A tryptophan stands out in this binding site, sharing a helix with glutamates, a methionine and a leucine. It belongs to our target, a DUF177 domain-containing protein from Desulfovibrio, which faces a 68-residue helical minibinder. None of these binders has been made or tested: structures and binding effects alike are predictions.

Target: MQNYRISLNDLPPEGREFHLDDQAIWQNSIKEFGMDCRVTKPLSASIYVLPTEGGWLVRGTLTGEVALPCSRCAEDAPAVVNSRFEDFEEQPESDELDSPGVHTPAMPEEDTASRLVFVNNAPMLDLAAICWEELMLALPVTPLCNTTCKGLCPNCGTNLNEGLCACEHEEVDPRMAVLRGLTLHKN

Starting binder: QRRSSAFADRWIDKLEEMLSAPPGANERAFRSRLRYFLPAYEASRDRRPANPEEVAEVEELIEEVRAR

Backbone model:
Amino acid sequence: MQNYRISLNDLPPEGREFHLDDQAIWQNSIKEFGMDCRVTKPLSASIYVLPTEGGWLVRGTLTGEVALPCSRCAEDAPAVVNSRFEDFEEQPESDELDSPGVHTPAMPEEDTASRLVFVNNAPMLDLAAICWEELMLALPVTPLCNTTCKGLCPNCGTNLNEGLCACEHEEVDPRMAVLRGLTLHKN
Amino acid sequence: QRRSSAFADRWIDKLEEMLSAPPGANERAFRSRLRYFLPAYEASRDRRPANPEEVAEVEELIEEVRAR
């Protein structure tokens, strides 16, 4: 995180582009949060920060590929990362008294703060935090190893993509099973 | 109120997608993603003032996801 904080007050008026392809940016966070995520093609971000009236325009792209656990079975699911983002960071002093008498949330940094940081009252932008955030938004919600993934047998855990389950399992809804027992009872 | 608050829209879309997913056979993978997904949201929220209605909507969806 330390290498990727930038001073927003030090930006030239035409803005500046930052290229982030140091894999430690993502690997450190993957390790810290215990993510079950493996980078399979190097992640790379390009972030452009432009001073504007009232704040800063932040625009960028994130590319690469990761492997995630399949949502239905135990295999890896590939996830291609190819996202584009644009956001606005508001100027921090725009309305300090309009916070309803509330003191600013001054030190939210006790845990790897993925947040804007103030150093000597100067706003710093954490580009690594942006990279992390954009990776999370880019990842698929339900990655599948295969679009026709059959998942695991709920009874024995067999990977149904690789063969038939030895269990005789039908879709058992406990409420449905009770009802069927009442009507299909034999002795 | 205006669509310039793309922050809330991206997170709402993601959370609604999670809620619309069928009950996953690999629930551990789903829970693992929540462990890092939620801090990313909180960091994004804290970097910019957000419409209270949008924040409430997002956090309501988060609670629904957690209840799954």
């Amino acid at each position: 995180m330390q290498n990727y904080r930038i001073s927003l007050n030090d930006l030239p008026p035409e803005g500046r582009e930052f290229h982030l392809d140091d894999q430690a940016i993502w690997q450190n966070s993957i390790k810290e949060f215990g993510m079950d995520c493996r980078v399979t093609k190097p992640l790379s971000a390009s972030i452009y920060v432009l001073p504007t009236e009232g704040g800063w325009l932040v625009r960028g792209t994130l590319t690469g590929e990761v492997a995630l656990p399949c949502s239905r079975c135990a295999e890896d699911a590939p996830a291609v990362v190819n996202s584009r983002f644009e956001d606005f960071e508001e100027q921090p002093e725009s309305d300090e008294l309009d916070s309803p008498g509330v003191h600013t949330p001054a030190m939210p940094e006790e845990d790897t703060a993925s947040r804007l940081v103030f150093v000597n009252n100067a706003p710093m932008l954490d580009l690594a935090a942006i990279c992390w955030e954009e990776l999370m938004l880019a990842l698929p919600v339900t990655p599948l190893c295969n679009t026709t993934c059959k998942g695991l047998c709920p009874n024995c855990g067999t990977n149904l993509n690789e063969g038939l389950c030895a269990c005789e399992h039908e879709e058992v809804d406990p409420r449905m099973a009770v009802l069927r027992g009442l009507t299909l009872h034999k002795n | 109120q205006r669509r310039s608050s793309a922050f809330a829209d991206r997170w709402i879309d993601k959370l609604e997608e999670m809620l619309s997913a069928p009950p996953g056979a690999n629930e551990r993978a789903f829970r693992s993603r929540l462990r890092y997904f939620l801090p990313a949201y909180e960091a994004s929220r804290d970097r910019r003032p957000a419409n209270p209605e949008e924040v409430a909507e997002v956090e309501e969806l988060i609670e629904e996801v957690r209840a799954r």

Each mutant puts substitutions into the running best binder and is compared with it.

## Mutant 1: positions 21, 36 and 46

What do Ala21Val, Tyr36Gln and Asp46Glu mean for binding?

Prediction: Reduced binding. On the binder's second helix, Tyr36 rests against the target's Met35 and Met136, whereas glutamine only grazes Met35 and Asp36. A polar amide probably suits this greasy patch poorly. Val21, in a loop, settles against target Thr142, and position 46 stays unengaged. The binder shifts, losing hydrogen bonds to target Cys70 and Ser71.

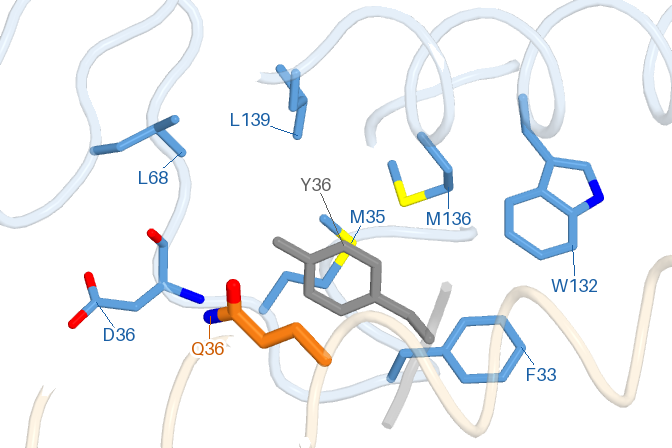
Tyr36Gln near target Met35, Asp36 and Met136, with the old side chain gray, the new one orange and target residues blue. Throughout, dashed lines are the polar contacts of just the one model drawn; only those that persist from model to model count as bonds in the text.

## Mutant 2: positions 14 and 18

Any binding penalty from Lys14Arg and Met18Leu?

Prediction: Yes, a penalty. Both sit on the first helix. Arginine keeps lysine's hydrogen bonds to the backbone of target Leu137 and Leu139, but loses its packing against Leu137 and Val141. Leu18 meets Val141 just as methionine does. The binder shifts, perhaps because arginine's broader tip fits less snugly.

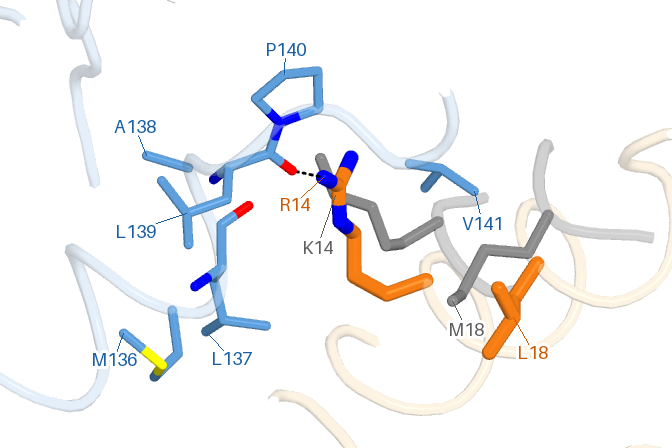
Lys14Arg and Met18Leu beside target Leu137, Leu139 and Val141.

## Mutant 3: positions 36, 40 and 46

How do Tyr36Asn, Ala40Gly and Asp46Phe affect recognition of the target?

Prediction: Recognition suffers, and no reliable binding arrangement emerges. In the running best, Tyr36 and Ala40 together cover the target's Met35, Trp132 and Met136, while Asp46 has no steady partner. Asparagine and glycine offer less nonpolar surface, and glycine may also destabilize the helix.

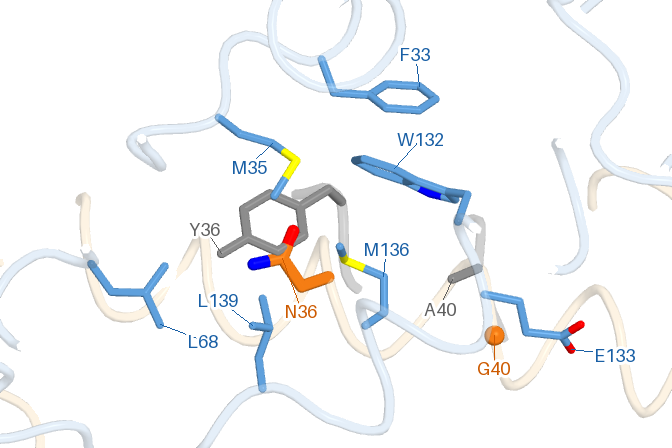
Tyr36Asn and Ala40Gly overlaid on the earlier pose, near target Met35, Trp132 and Met136.

## Mutant 4: positions 37, 43 and 47

Would Phe37Trp, Ala43Ile and Arg47Tyr tighten or loosen the grip?

Prediction: Loosen it. On the second helix, Arg47 forms salt bridges with the target's Glu89 and Glu133, while neutral tyrosine finds no lasting contact. Neither does Ile43. Trp37 gains packing against target Leu139 and Val141, which apparently fails to compensate as the binder shifts.

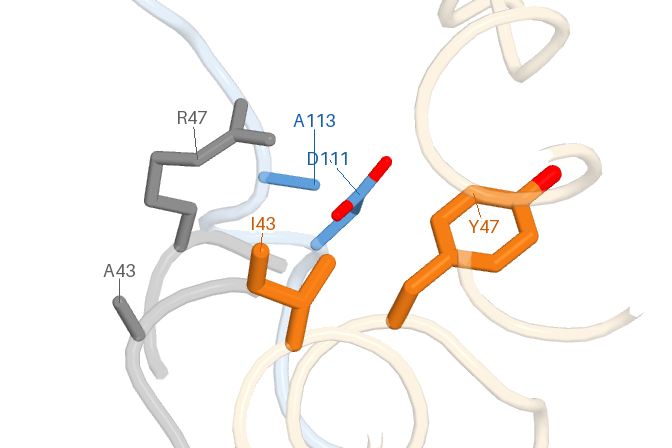
Arg47Tyr and Ala43Ile near target Asp111 and Ala113, with the old binder overlaid on the new pose.

## Mutant 5: positions 24, 26 and 35

What is the binding consequence of Gly24Asn, Asn26Arg and Arg35Gln?

Prediction: Weaker binding. Asn26, in the loop between the first two helices, hydrogen-bonds to the backbone of target Cys70, Ser71 and Cys73. Arginine loses this hold and the binder moves. A long, positive side chain may be unwelcome beside the target's Arg72. Asn24 and Gln35 add no steady contacts.

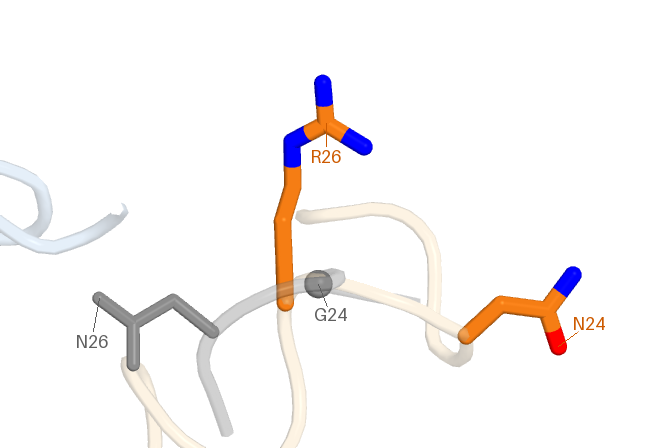
Asn26Arg and Gly24Asn, with the old binder overlaid on the new pose and no target residue close enough to draw.

## Mutant 6: positions 18 and 43

Do Met18Phe and Ala43His carry a binding penalty?

Prediction: None; they bring a bonus. Ala43 only brushes the target's Ser114, whereas histidine reaches Trp132, plausibly a good partner for its flat ring. Phe18 preserves methionine's contact with target Val141. Either substitution could explain the gain, and both enter the running best.

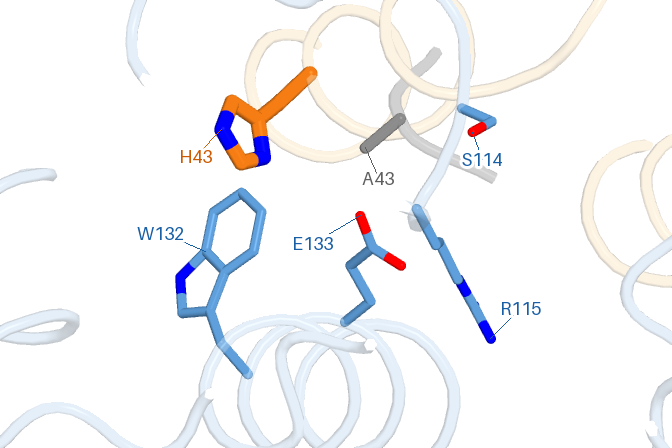
Ala43His among target Ser114, Arg115, Trp132 and Glu133.

## Mutant 7: positions 10 and 25

What happens to recognition with Arg10Phe and Ala25Gly?

Prediction: It suffers badly, with no dependable placement of the binder. Arg10, on the first helix, makes a salt bridge with the target's Glu134 that phenylalanine cannot supply. Ala25 merely skims target Ser71, so the missing charge is the likelier cause, though glycine could also slacken the loop.

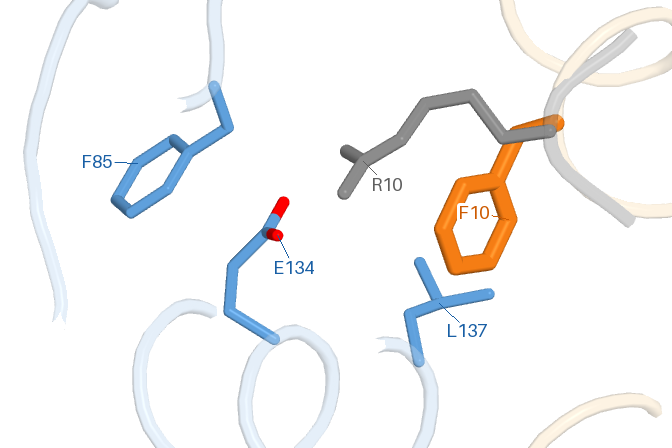
Arg10Phe overlaid on the earlier pose, near target Phe85, Glu134 and Leu137.

## Mutant 8: positions 6 and 24

Is the grip tighter or looser with Ala6Leu and Gly24Asp?

Prediction: Tighter. Gly24 has no steady partner, but aspartate at this loop position forms a salt bridge with the target's Arg72. That pairing probably matters more than Leu6, which, like alanine, hardly reaches the target. Binder Asn26 gives up some contacts. Both substitutions carry forward.

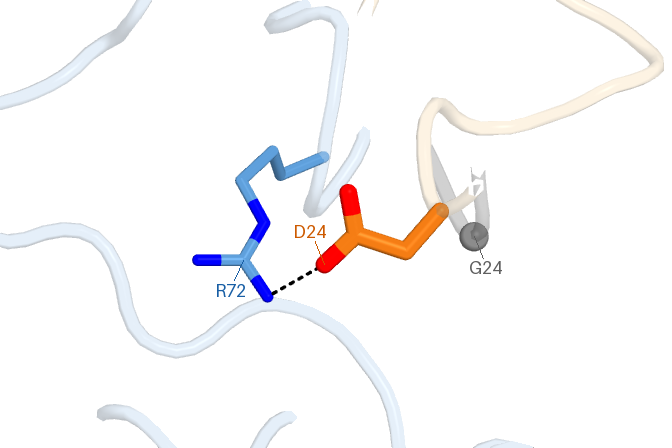
Gly24Asp beside target Arg72.

## Mutant 9: positions 44, 47 and 49

How does binding respond to Ser44Phe, Arg47Gln and Pro49Gly?

Prediction: Enhanced binding. Ser44 contacts only the target's Glu133, while phenylalanine spreads across Trp132, Glu133 and Met136. The binder shifts, and its Trp11 hydrogen-bonds to Glu133. Gln47 surrenders arginine's salt bridges, and Gly49, in a loop, makes no steady contact. The new hydrophobic packing seems to outweigh the lost charge pairs. All three join the running best.

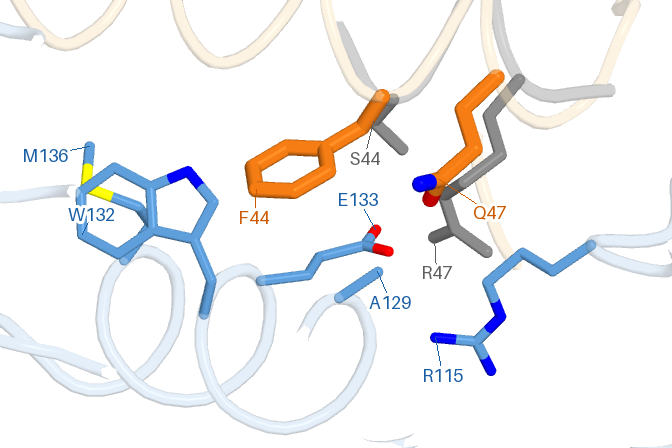
Arg47Gln and Ser44Phe near target Trp132, Glu133 and Met136, with the old binder overlaid on the new pose.

## Mutant 10: positions 36 and 46

Is there a binding cost to Tyr36Met and Asp46Arg?

Prediction: Yes, a large one. Methionine keeps tyrosine's contacts with target Phe33, Met35 and Met136 and adds Trp132, while position 46 remains unengaged. Yet the binder shifts, breaking the bridge from its Asp24 to target Arg72 and the bond from its Trp11 to target Glu133. Contacts at the substituted positions do not explain this.

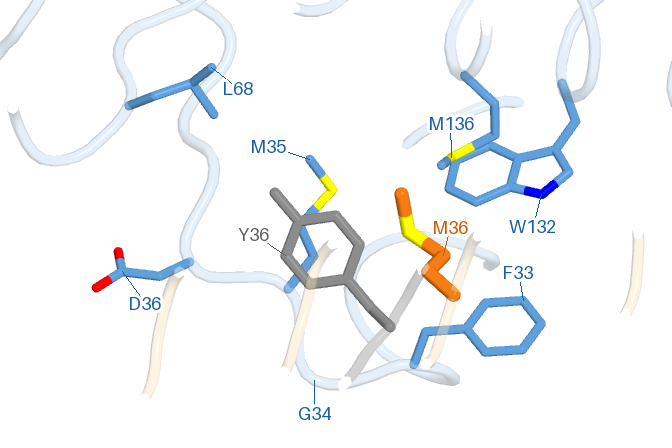
Tyr36Met among target Phe33, Met35, Trp132 and Met136.

## Mutant 11: positions 14, 51 and 53

How well is the target recognized after Lys14Glu, Asn51Asp and Glu53Arg?

Prediction: Far less well, and no trustworthy complex emerges. Lys14 donates hydrogen bonds to backbone oxygens where a target helix ends, at Leu137 and Leu139. Glutamate cannot do this and would likely be repelled. Asn51 and Glu53, around the start of the third helix, have no steady contacts to lose.

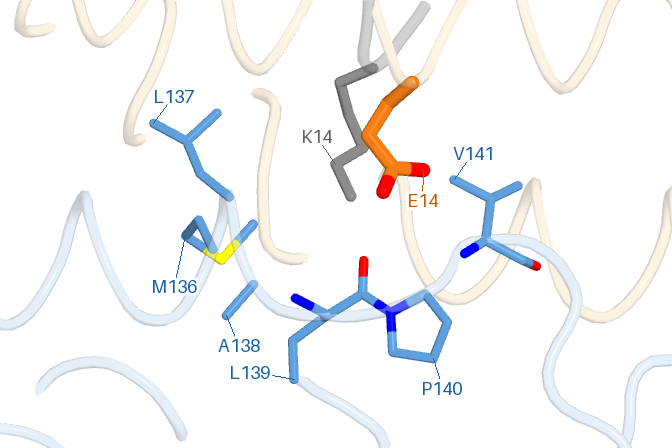
Lys14Glu overlaid on the earlier pose, beside target Leu137, Leu139 and Val141.

## Mutant 12: positions 44, 51 and 59

Would Phe44Leu, Asn51Asp and Glu59Asp firm up or relax the hold?

Prediction: Relax it greatly. Leucine keeps none of phenylalanine's packing on target Trp132, Glu133 and Met136, and the shifted binder loses its salt bridge to target Arg72. Positions 51 and 59 are unengaged before and after. Position 44 appears to need a ring's reach as well as hydrophobicity.

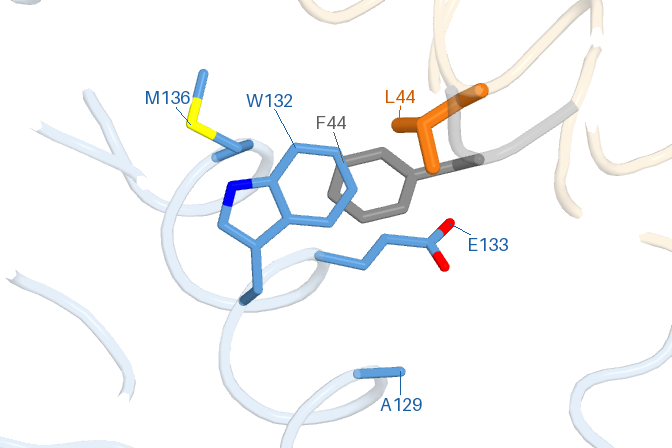
Phe44Leu near target Trp132, Glu133 and Met136.

## Mutant 13: positions 28 and 36

What is the net effect of Arg28Pro and Tyr36Met on binding?

Prediction: Sharply reduced binding. Met36 retains target Met35 but trades Phe33 and Met136 for Leu68. Position 28 has no steady target contact either way, though proline may distort the start of the second helix. Binder Arg10 also comes near the like-charged target Arg115.

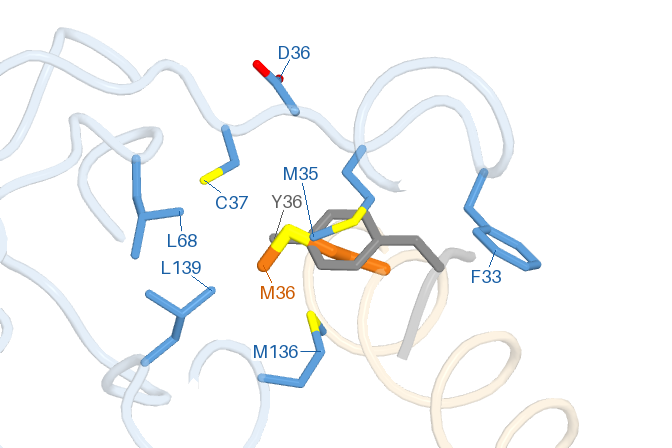
Tyr36Met near target Phe33, Met35, Leu68 and Met136.

## Mutant 14: positions 25, 29 and 36

Any penalty for combining Ala25Leu, Ala29Leu and Tyr36Met?

Prediction: No, binding improves. Both alanines scarcely reach the target. Leu25, in the loop, now lies against target Ser71, Arg72 and Thr142, and Leu29, on the second helix, covers target Ser71 through Ala74. Met36 makes the same contacts as in mutant 13, so the leucines probably drive the gain by filling empty space. All three are kept.

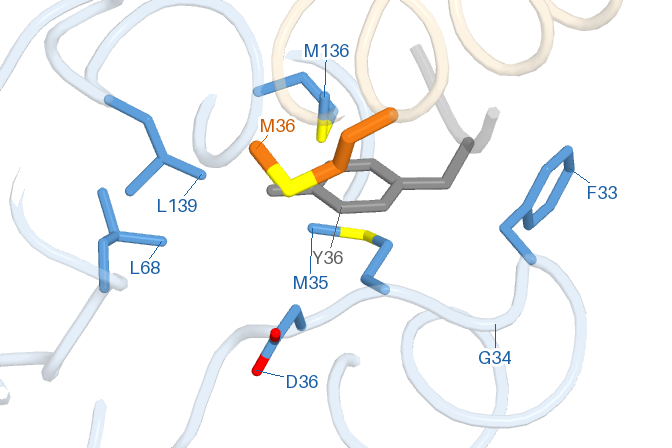
Tyr36Met beside target Met35 and Leu68.

## Mutant 15: positions 28 and 46

How do Arg28Pro and Asp46Arg change recognition?

Prediction: It suffers greatly. Neither second-helix position steadily touches the target, before or after, and binder Trp11 loses its packing on target Met136. The contacts explain little, so the damage may be indirect. These substitutions separately accompany Tyr36Met in mutants 10 and 13, suggesting that methionine may not be the problem there.

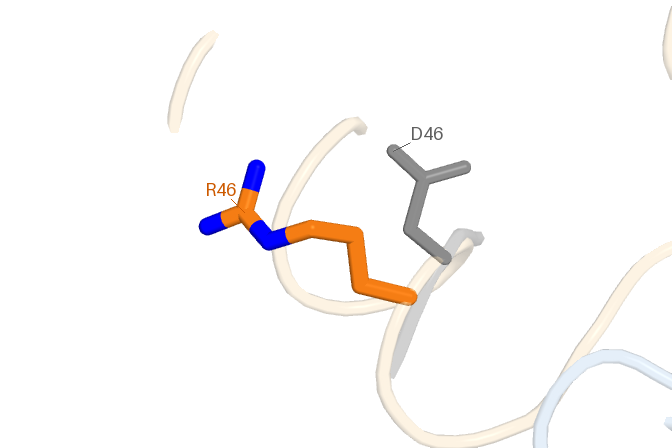
Asp46Arg, with no target residue close enough to draw.

## What the target wants

Mutant 14 is the overall best, with a confidently modelled interface and far better predicted binding than the start. It carries Ala6Leu, Met18Phe, Gly24Asp, Ala25Leu, Ala29Leu, Tyr36Met, Ala43His, Ser44Phe, Arg47Gln and Pro49Gly.

Final binder: QRRSSLFADRWIDKLEEFLSAPPDLNERLFRSRLRMFLPAYEHFRDQRGANPEEVAEVEELIEEVRAR

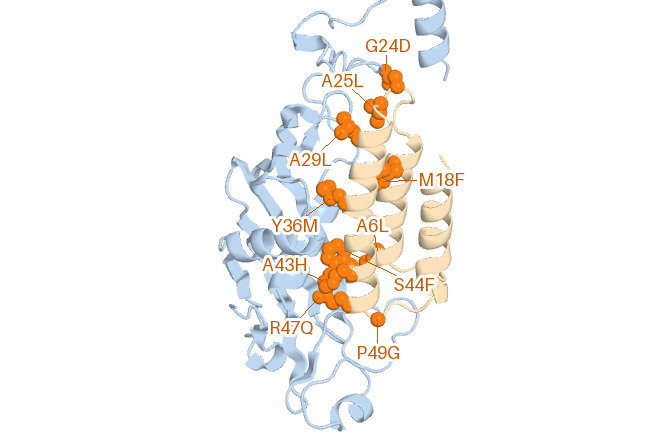
The final complex, with the target pale blue, the binder pale orange and side chains that differ from the start as orange spheres.

The predictions favor a hydrophobic second helix: phenylalanine at 44 over the target's Trp132 and Met136, a small alanine at 40, and methionine or tyrosine at 36 against target Met35. On the first helix, they favor Arg10 facing target Glu134, Lys14 bonding to the target's backbone, and a nonpolar residue at 18 against target Val141. Around the target's Ser71 and Arg72, they favor an acid at binder position 24, asparagine at 26, and leucines at 25 and 29.

The mutants predicted to bind worse argue against polar amides at 36, removing the positive charge at 10, replacing Lys14 or Asn26, and shrinking Phe44. Proline at 28 and arginine at 46 also look risky, despite making no steady target contact. Because substitutions always come in groups here, each of these preferences is an inference.